Engineer: The target is a bacterial acyl carrier protein: MTHDELFSKVKEILVKDFEIDEADVVPEAHLVNDLDLDSIDFIDLVVKTKEFIPGRIDPEIFKSVRTVEDAVTTLLPYTEQ

My starting antibody Fv is: VH: QVQLQQSGPELVRPGASVKMSCKASGYTSKSISIHWVKQRPGQALEWIGMIFLKRGTTTLNQKFRGKATLNVDKSSNTAYMQLSSLTSEDSAVYYCARQKYGVLYWGQGTTLTVSS VL: DIQMTQSPASLSASVGETVTITCRASENINSFLTWYQQKQGKSPQLLVYNANKLAEGVPSRFSGSGSGTQFSLKINSLQPEDFGGYFCQHYYDNPYTFGGGTKLEVK

Computed backbone of the complex, before any changes:
């Protein structure tokens, strides 16, 4: 899966399942301080990505994630397994 | 273009409390966070915390716990900050700022003077 | 908390000179750093975000650089309107913290 394909899928989840305005979902947006996502929302986001990410994901990989772009780049290697 | 309008200057006695306002207008985003910052001459600016206008989700700098309380009136798109148990150390200019993708856009500031 | 160390605290320069202001973060903040200009008695105004991206309407004589823990703001060919206050701020994590500021004065 390419970066742009994964970004689009993450954006779709954020808009559809978290009711975030589509215009606010840009690579630079901070998940907490721009998009108002808490730790429960973040876990739910990871669960929803499992449709296209095989296996279990260790939550520790998200420790340094701050922006939408960080989330996409962190998840991207896992889409190829 | 989002505009922030802060309440006017305050002159208060030590031990009192004060409540400042920050009204947001002209915004189109549903997810607006309002940040509060303290500025004293000769000192670095200090981040007090932030609040989301829509849901009222609040994050406060631990340094200001017990000093500052953040609230929102969703119907008027107005954020409020209350400072309690005022001392001369609280005399400062207080800014509100809206965040857009990590960047702060600042209101005009509210001057607080705490004087005996 | 991440601490921002800004230098110099004050700087004298003439119109036409090139100056550089630096900020050091106590921890890696990637590129999550902004530079603001603040004239006396005025609100801060955005100059640079994401360490090196120039804000809309800011003259190209301003530039930011750096990543990780070391950051710089450079002003080429100073103009009379460039004298005033400057400070950095990180937005990597809460709480946000600010550099101590630099007062840029005409020589």
């Amino acid at each position: 899966m390419t970066h742009d394909e994964l970004f689009s899928k993450v954006k779709e989840i954020l808009v559809k399942d978290f009711e975030i305005d589509e215009a606010d979902v840009v690579p630079e947006a901070h998940l907490v301080n721009d998009l108002d996502l808490d730790s429960i929302d973040f876990i739910d986001l990871v669960v929803k990505t499992k449709e296209f990410i095989p296996g279990r994901i260790d939550p520790e990989i998200f420790k340094s994630v701050r922006t939408v772009e960080d989330a996409v780049t962190t998840l991207l290697p896992y889409t190829e397994q | 273009q989002v505009q922030l309008q802060q309440s006017g200057p305050e002159l208060v006695r030590p031990g009192a409390s004060v409540k400042m306002s920050c009204k947001a207008s002209g915004y189109t985003s549903k997810s607006i966070s309002i940040h509060w910052v303290k500025q004293r001459p000769g000192q670095a600016l200090e981040w007090i915390g932030m609040i989301f206008l829509k849901r009222g989700t609040t994050t406060l700098n631990q340094k200001f716990r017990g000093k500052a309380t953040l609230n929102v009136d969703k119907s008027s798109n107005t954020a409020y900050m209350q400072l309690s148990s005022l001392t001369s150390e609280d005399s400062a200019v207080y800014y509100c700022a809206r965040q857009k993708y990590g960047v702060l856009y600042w209101g005009q500031g509210t001057t607080l003077t705490v004087s005996s | 908390d991440i601490q921002m160390t800004q230098s110099p605290a004050s700087l004298s320069a003439s119109v036409g000179e090139t100056v550089t202001i630096t900020c050091r973060a106590s921890e890696n903040i990637n590129s999550f750093l902004t530079w603001y200009q603040q004239k006396q008695g005025k609100s801060p105004q955005l100059l640079v975000y994401n360490a090196n991206k120039l804000a809309e309407g800011v003259p190209s004589r301003f530039s930011g650089s750096g990543s990780g823990t070391q950051f710089s703001l450079k002003i080429n060919s100073l103009q009379p309107e460039d004298f005033g206050g400057y400070f950095c701020q990180h937005y990597y994590d809460n709480p946000y913290t600010f550099g101590g500021g630099t007062k840029l004065e005409v020589k």

What does the site look like?

Analyst: It is a largely acidic patch, with Asp24, Asn33 and Asp34 in helices and Asp21, His30, Asp36 and Arg66 in loops. Target residues carry no prefix, while binder residues take H: or L: for the heavy or light chain, numbered sequentially along each. Every structure and outcome here is a computed prediction, not a measurement.

Engineer: Would ordering H:S31I give me a better binder than I have now?

Analyst: No, a worse binder is predicted. H:Ser31 in CDR-H1 only grazes Asp24, Asp34 and Leu35, and with isoleucine the complex has no reliable arrangement. A bulkier, nonpolar group may fit poorly beside those aspartates. The parent sequence, meaning the best design so far, stays unchanged.

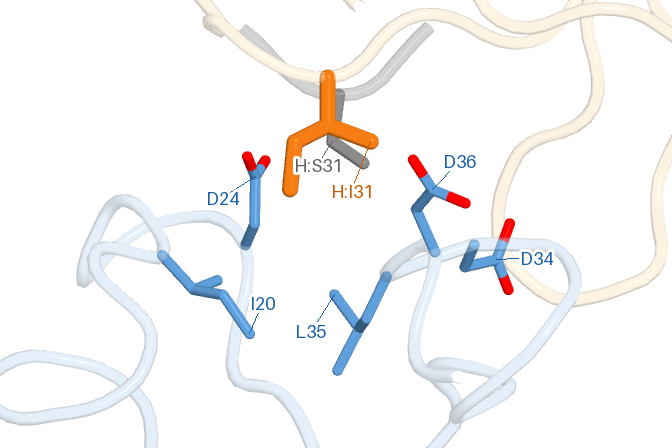
H:S31I near Asp24, Asp34 and Leu35, with the old side chain gray, the new one orange and target residues blue. Each close-up shows one of several predicted models, with close polar atoms joined by dashes; some don't hold up in repeat predictions, and the text doesn't count them.

Engineer: Would H:R55H be considered an affinity-maturing change?

Analyst: No, it sharply erodes predicted affinity. H:Arg55 in CDR-H2 forms a salt bridge with Asp36 and hydrogen-bonds to its backbone. The histidine variant cannot be placed with confidence. Being shorter and mostly neutral, histidine probably cannot replace that charge pairing.

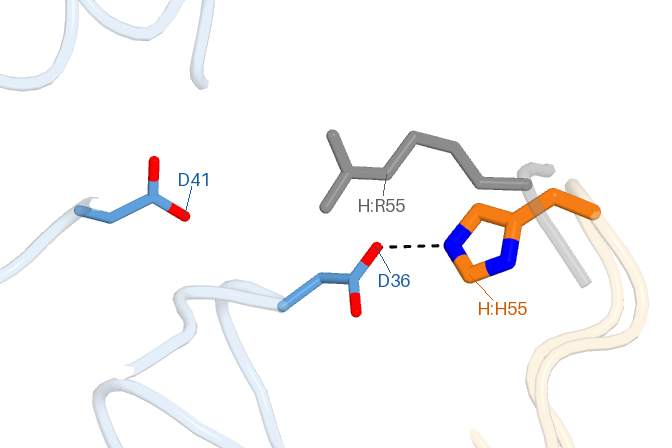
H:R55H with target residues Asp36 and Asp41.

Engineer: Should I expect H:S29R to boost binding?

Analyst: No, expect a decline. H:Ser29 in CDR-H1 hydrogen-bonds to Asp24, while arginine leaves the binding geometry uncertain. Its charge complements aspartate, but it may be too long for a spacing that suits serine.

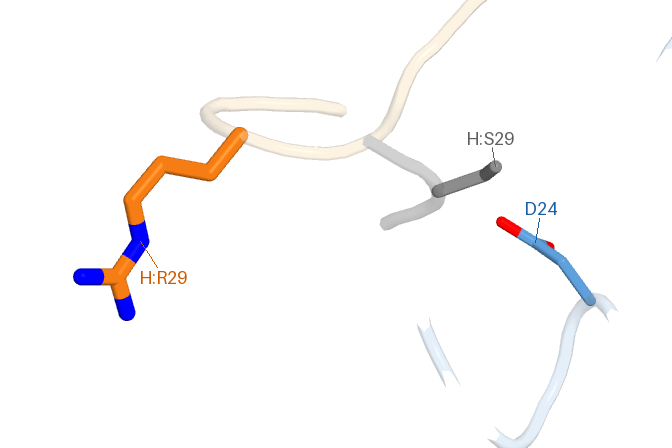
H:S29R beside Asp24, with the variant laid onto the parent's pose.

Engineer: Would ordering H:F52M get me a better binder?

Analyst: No, a far worse one is predicted. H:Phe52 in CDR-H2 rests against Asn33, Asp34 and Asp36. Methionine yields no dependable pose, which suggests that a flexible hydrophobic chain cannot stand in for the flat, rigid ring.

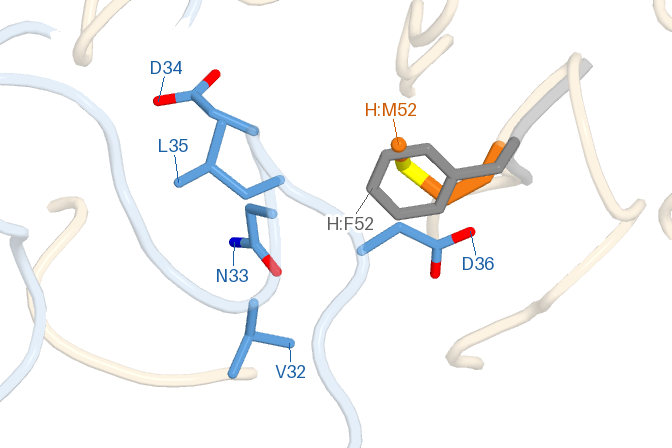
H:F52M beside the target stretch from Val32 to Asp36.

Engineer: Would L:N94H count as affinity maturation?

Analyst: No, computed affinity falls steeply. L:Asn94 in CDR-L3 hydrogen-bonds to Asn33, and with histidine no clear binding mode emerges. Histidine can form hydrogen bonds too, but its ring probably presents them in the wrong geometry here.

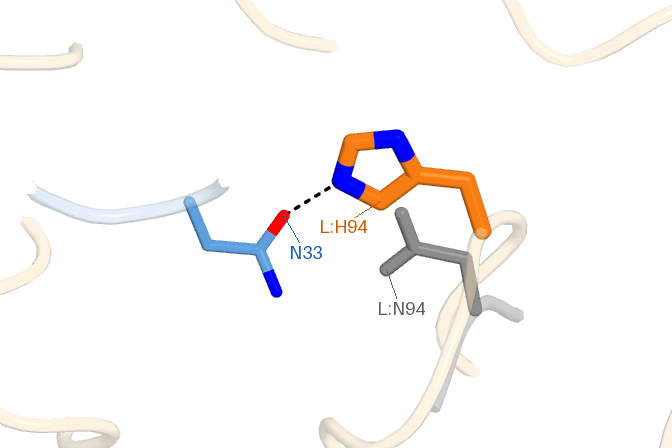
L:N94H next to target Asn33.

Engineer: Should I expect a boost from L:Y96L?

Analyst: Yes, a boost is predicted. L:Tyr96 in CDR-L3 hydrogen-bonds to Asn33, which leucine only brushes. Elsewhere, L:Tyr92 gains a backbone hydrogen bond to His30, while H:Gln99 and H:Gly102 lose their hold on Asp34. That exchange does not readily explain the gain, though removing the large ring may let the interface settle better. The mutation joins the parent sequence.

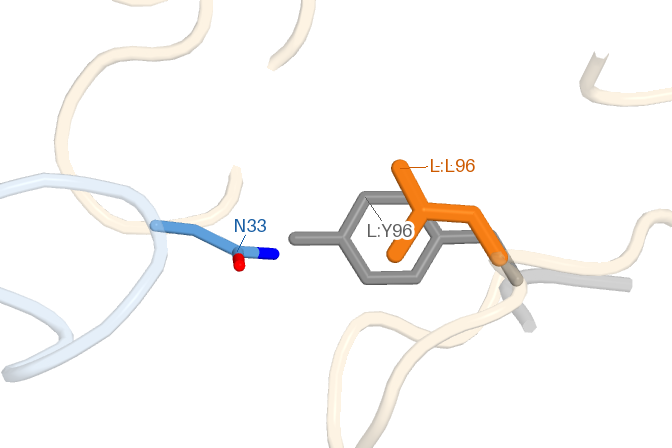
L:Y96L next to target Asn33.

Engineer: On this new parent sequence, would ordering H:S31I give me a better binder?

Analyst: No, the prediction is a far worse binder. H:Ser31 now hydrogen-bonds to the backbone of Asp34, and the isoleucine variant has no trustworthy placement. Losing a hydroxyl that is now engaged may explain the heavier penalty.

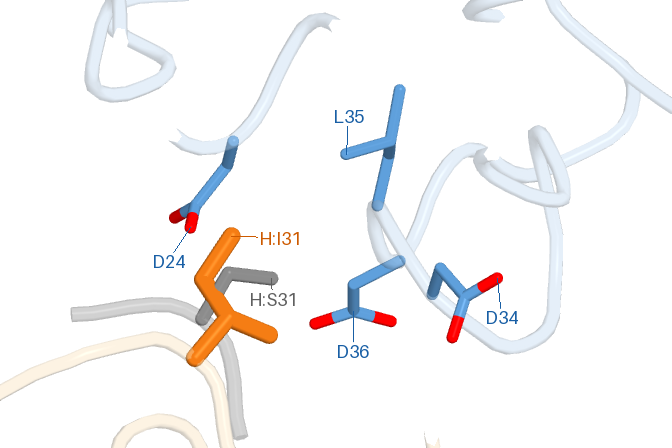
H:S31I among Asp24, Asp34, Leu35 and Asp36.

Engineer: Would H:T57S be an affinity-maturing change?

Analyst: No, predicted affinity stays about flat. H:Thr57 in CDR-H2 hydrogen-bonds to Asp36 and lies against it. Serine keeps the bond without the packing, so the hydroxyl seems to matter more than the methyl. Meanwhile, H:Ser31 gains a hydrogen bond to Asp24, and H:Arg55 loses its bond to the Asp36 backbone. The parent sequence keeps threonine.

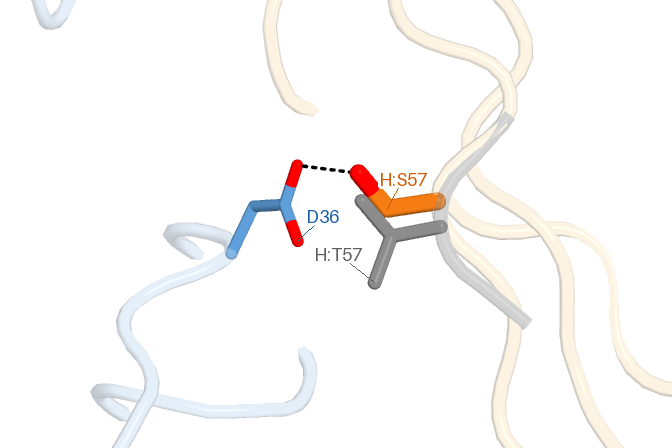
H:T57S beside target Asp36.

Engineer: Should I expect H:F52Y together with L:Y92F to boost binding?

Analyst: No, expect a large decline. H:Phe52 covers Asn33, Asp34 and Asp36, while L:Tyr92 in CDR-L3 leans on Arg66 and makes backbone hydrogen bonds to it and His30. The variant has no convincing pose. An added hydroxyl at H:52 might crowd the target, but this trial cannot separate the mutations.

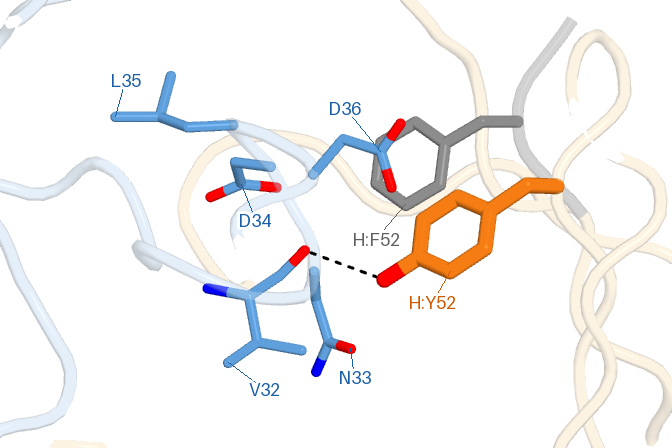
H:F52Y beside the target stretch from Val32 to Asp36.

Engineer: Would ordering H:K30T with H:Q99N improve on what I have?

Analyst: Yes, a better binder is predicted. H:Lys30 in CDR-H1 contacts Asp21 through packing and a backbone hydrogen bond, whereas threonine only skims Asp21 and Asp24. In CDR-H3, H:Gln99 simply rests on Asn33, but asparagine hydrogen-bonds to the Asn33 backbone and to Asp34. L:Phe32 and L:Tyr91 also settle against His30, as L:Tyr92 loses its bond there. The shorter amide may be better positioned, although neither mutation can be credited alone. Both enter the parent sequence.

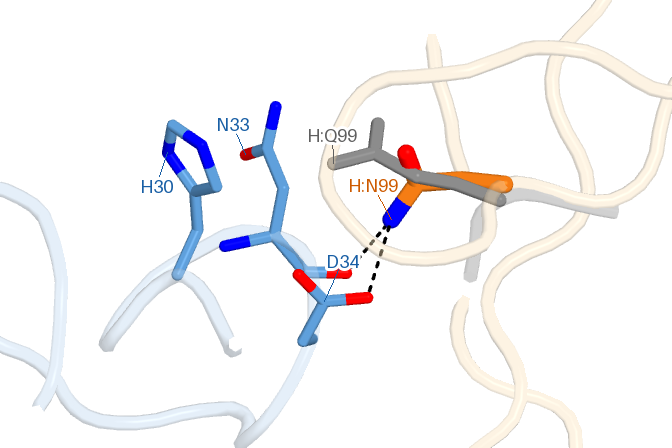
H:Q99N with target residues His30, Asn33 and Asp34.

Engineer: Would H:H35R be considered affinity-maturing?

Analyst: No, it severely erodes modelled affinity. At this CDR-H1 position, histidine and arginine alike make only glancing contact with Asn33. However, L:Phe32 and L:Tyr91 lose their packing against His30. The long, charged side chain may disturb the region where the heavy and light chains meet.

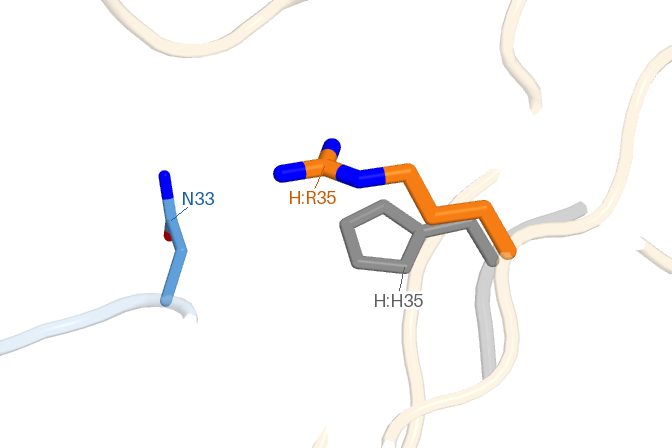
H:H35R near target Asn33.

Engineer: Should I expect H:F52V to strengthen binding?

Analyst: No, expect a steep decline. Phenylalanine spans Asn33, Asp34 and Asp36, while valine leaves the complex without a well-defined arrangement. Like methionine, it probably lacks the broad face this stretch calls for.

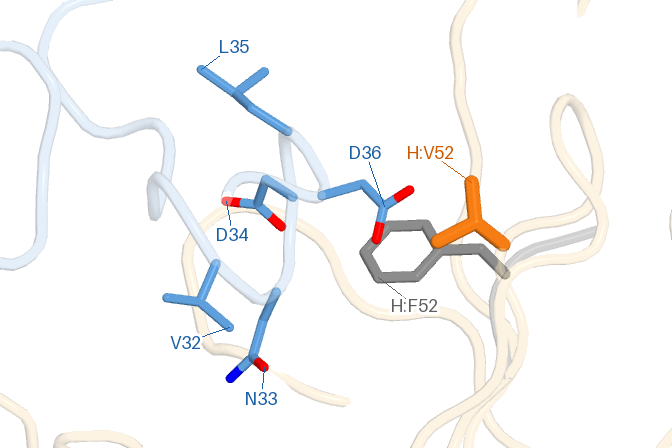
H:F52V beside the target stretch from Val32 to Asp36.

Engineer: With H:Thr30 now next door, would ordering H:S31I give me a better binder?

Analyst: No, again a worse one is predicted. Here H:Ser31 makes a backbone hydrogen bond to Asp24 and also bonds to the Asp34 backbone. Isoleucine instead nestles against Ile20 and Leu35. That hydrophobic contact apparently does not repay the loss of a small polar residue.

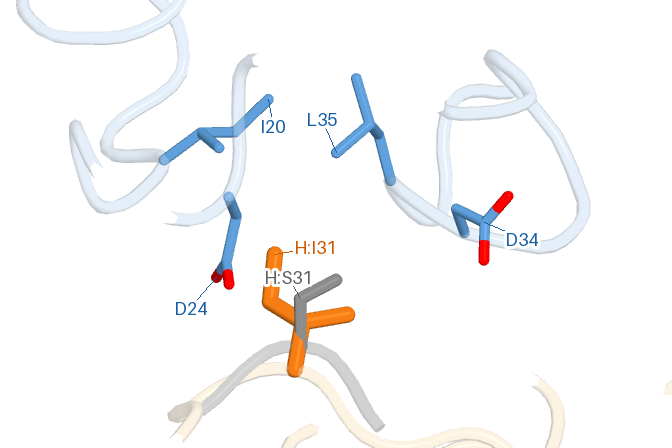
H:S31I among Ile20, Asp24, Asp34 and Leu35.

Engineer: Would H:K54H mature affinity?

Analyst: No, it erodes predicted affinity. H:Lys54 in CDR-H2 just reaches Glu19, and histidine has no persistent contact with the target. So faint a contact explains little, but lysine's charge may attract this acidic surface from a distance.

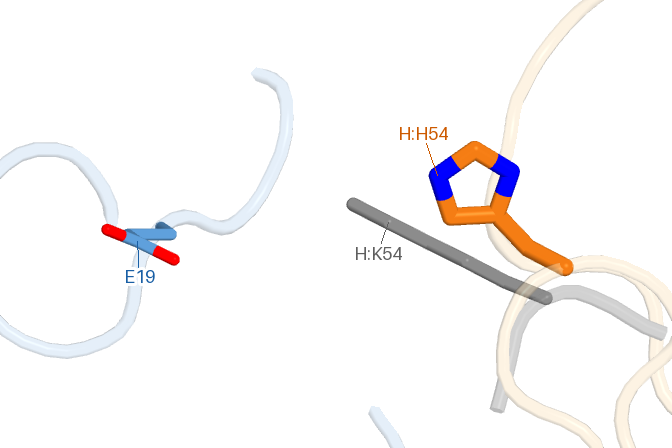
H:K54H near target Glu19.

Engineer: Should I expect a boost from H:R55I plus H:Y101I?

Analyst: No, expect a major decline. H:Arg55 makes the salt bridge to Asp36. H:Tyr101 in CDR-H3 lies across Val26, Glu28, Ala29 and Asp34, with a backbone hydrogen bond to Asp34. The variant cannot be positioned reliably. Losing the charge, the aromatic surface or both could be responsible.

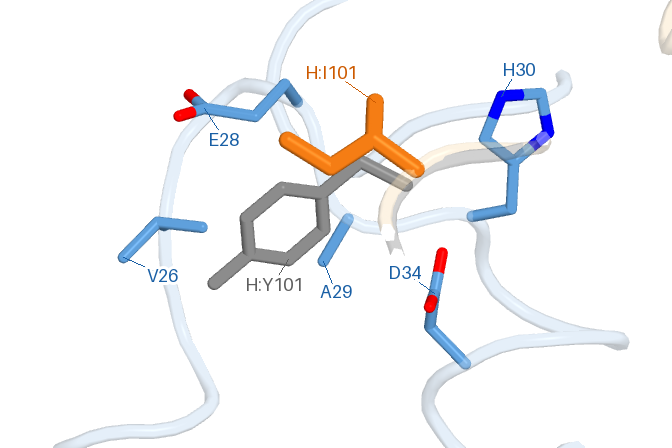
H:Y101I near Val26, Glu28, Ala29 and Asp34, with the variant laid onto the parent's pose.

Engineer: Would ordering L:L96D give me a better binder?

Analyst: No, a worse binder is expected. Aspartate, like leucine, hardly meets Asn33, but L:Phe32 and L:Tyr91 come away from His30. A charge may be unwelcome at this junction between the antibody chains, so being smaller than tyrosine does not seem sufficient.

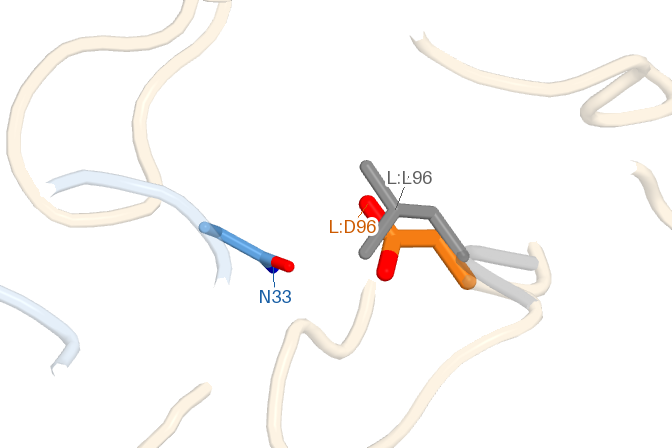
L:L96D next to target Asn33.

Engineer: Would L:N30R be considered an affinity-maturing change?

Analyst: Yes, it is predicted to mature affinity. L:Asn30 in CDR-L1 has no lasting contact with the target, whereas arginine forms a salt bridge with Asp70 and hydrogen-bonds to the Ser64 backbone. Its length and charge appear to extend the interface without sacrificing an existing contact. The mutation joins the parent sequence.

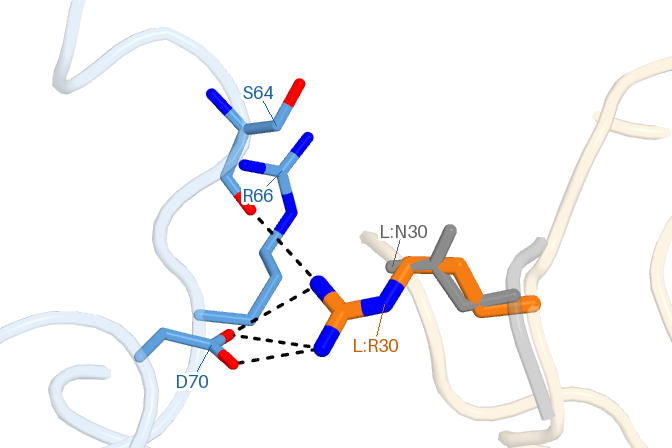
L:N30R with target residues Ser64, Arg66 and Asp70.

Engineer: Which design comes out best overall?

Analyst: The one carrying H:K30T, H:Q99N, L:N30R and L:Y96L. It is predicted to bind far better than the starting Fv, and its interface is modelled with confidence. Its sequence is: VH: QVQLQQSGPELVRPGASVKMSCKASGYTSTSISIHWVKQRPGQALEWIGMIFLKRGTTTLNQKFRGKATLNVDKSSNTAYMQLSSLTSEDSAVYYCARNKYGVLYWGQGTTLTVSS VL: DIQMTQSPASLSASVGETVTITCRASENIRSFLTWYQQKQGKSPQLLVYNANKLAEGVPSRFSGSGSGTQFSLKINSLQPEDFGGYFCQHYYDNPLTFGGGTKLEVK

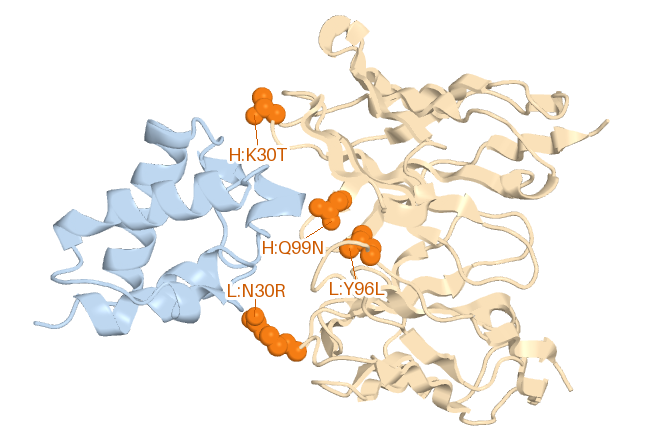
The whole final complex, with the target pale blue, the binder pale orange and side chains that differ from the start as orange spheres.

Engineer: So what does this target want from a binder?

Analyst: The predictions favor a close fit around Asn33 to Asp36. That means a phenyl ring at H:52, arginine at H:55 to pair with Asp36, and a small hydroxyl side chain at H:57. The short amides of L:Asn94 and H:Asn99 supply hydrogen bonds, though the benefit of H:Asn99 is seen only alongside H:Thr30, which bonds to Asp21 in the final model.

Around that core, they favor serines at H:29 and H:31 near Asp24, lysine at H:54, and leucine over tyrosine or aspartate at L:96. H:Tyr101 covers Val26, Glu28 and Ala29, while L:Phe32 and L:Tyr91 meet His30. L:Tyr92 and L:Asp93 hold Arg66, and arginine at L:30 reaches Asp70.

They argue against replacing H:Phe52, enlarging those serines, or putting histidine at H:54, H:55 or L:94. They also disfavor arginine at H:29 or H:35, despite the acidic site. Added positive charge is predicted to help where a previously idle position can reach a carboxylate and leave the core intact.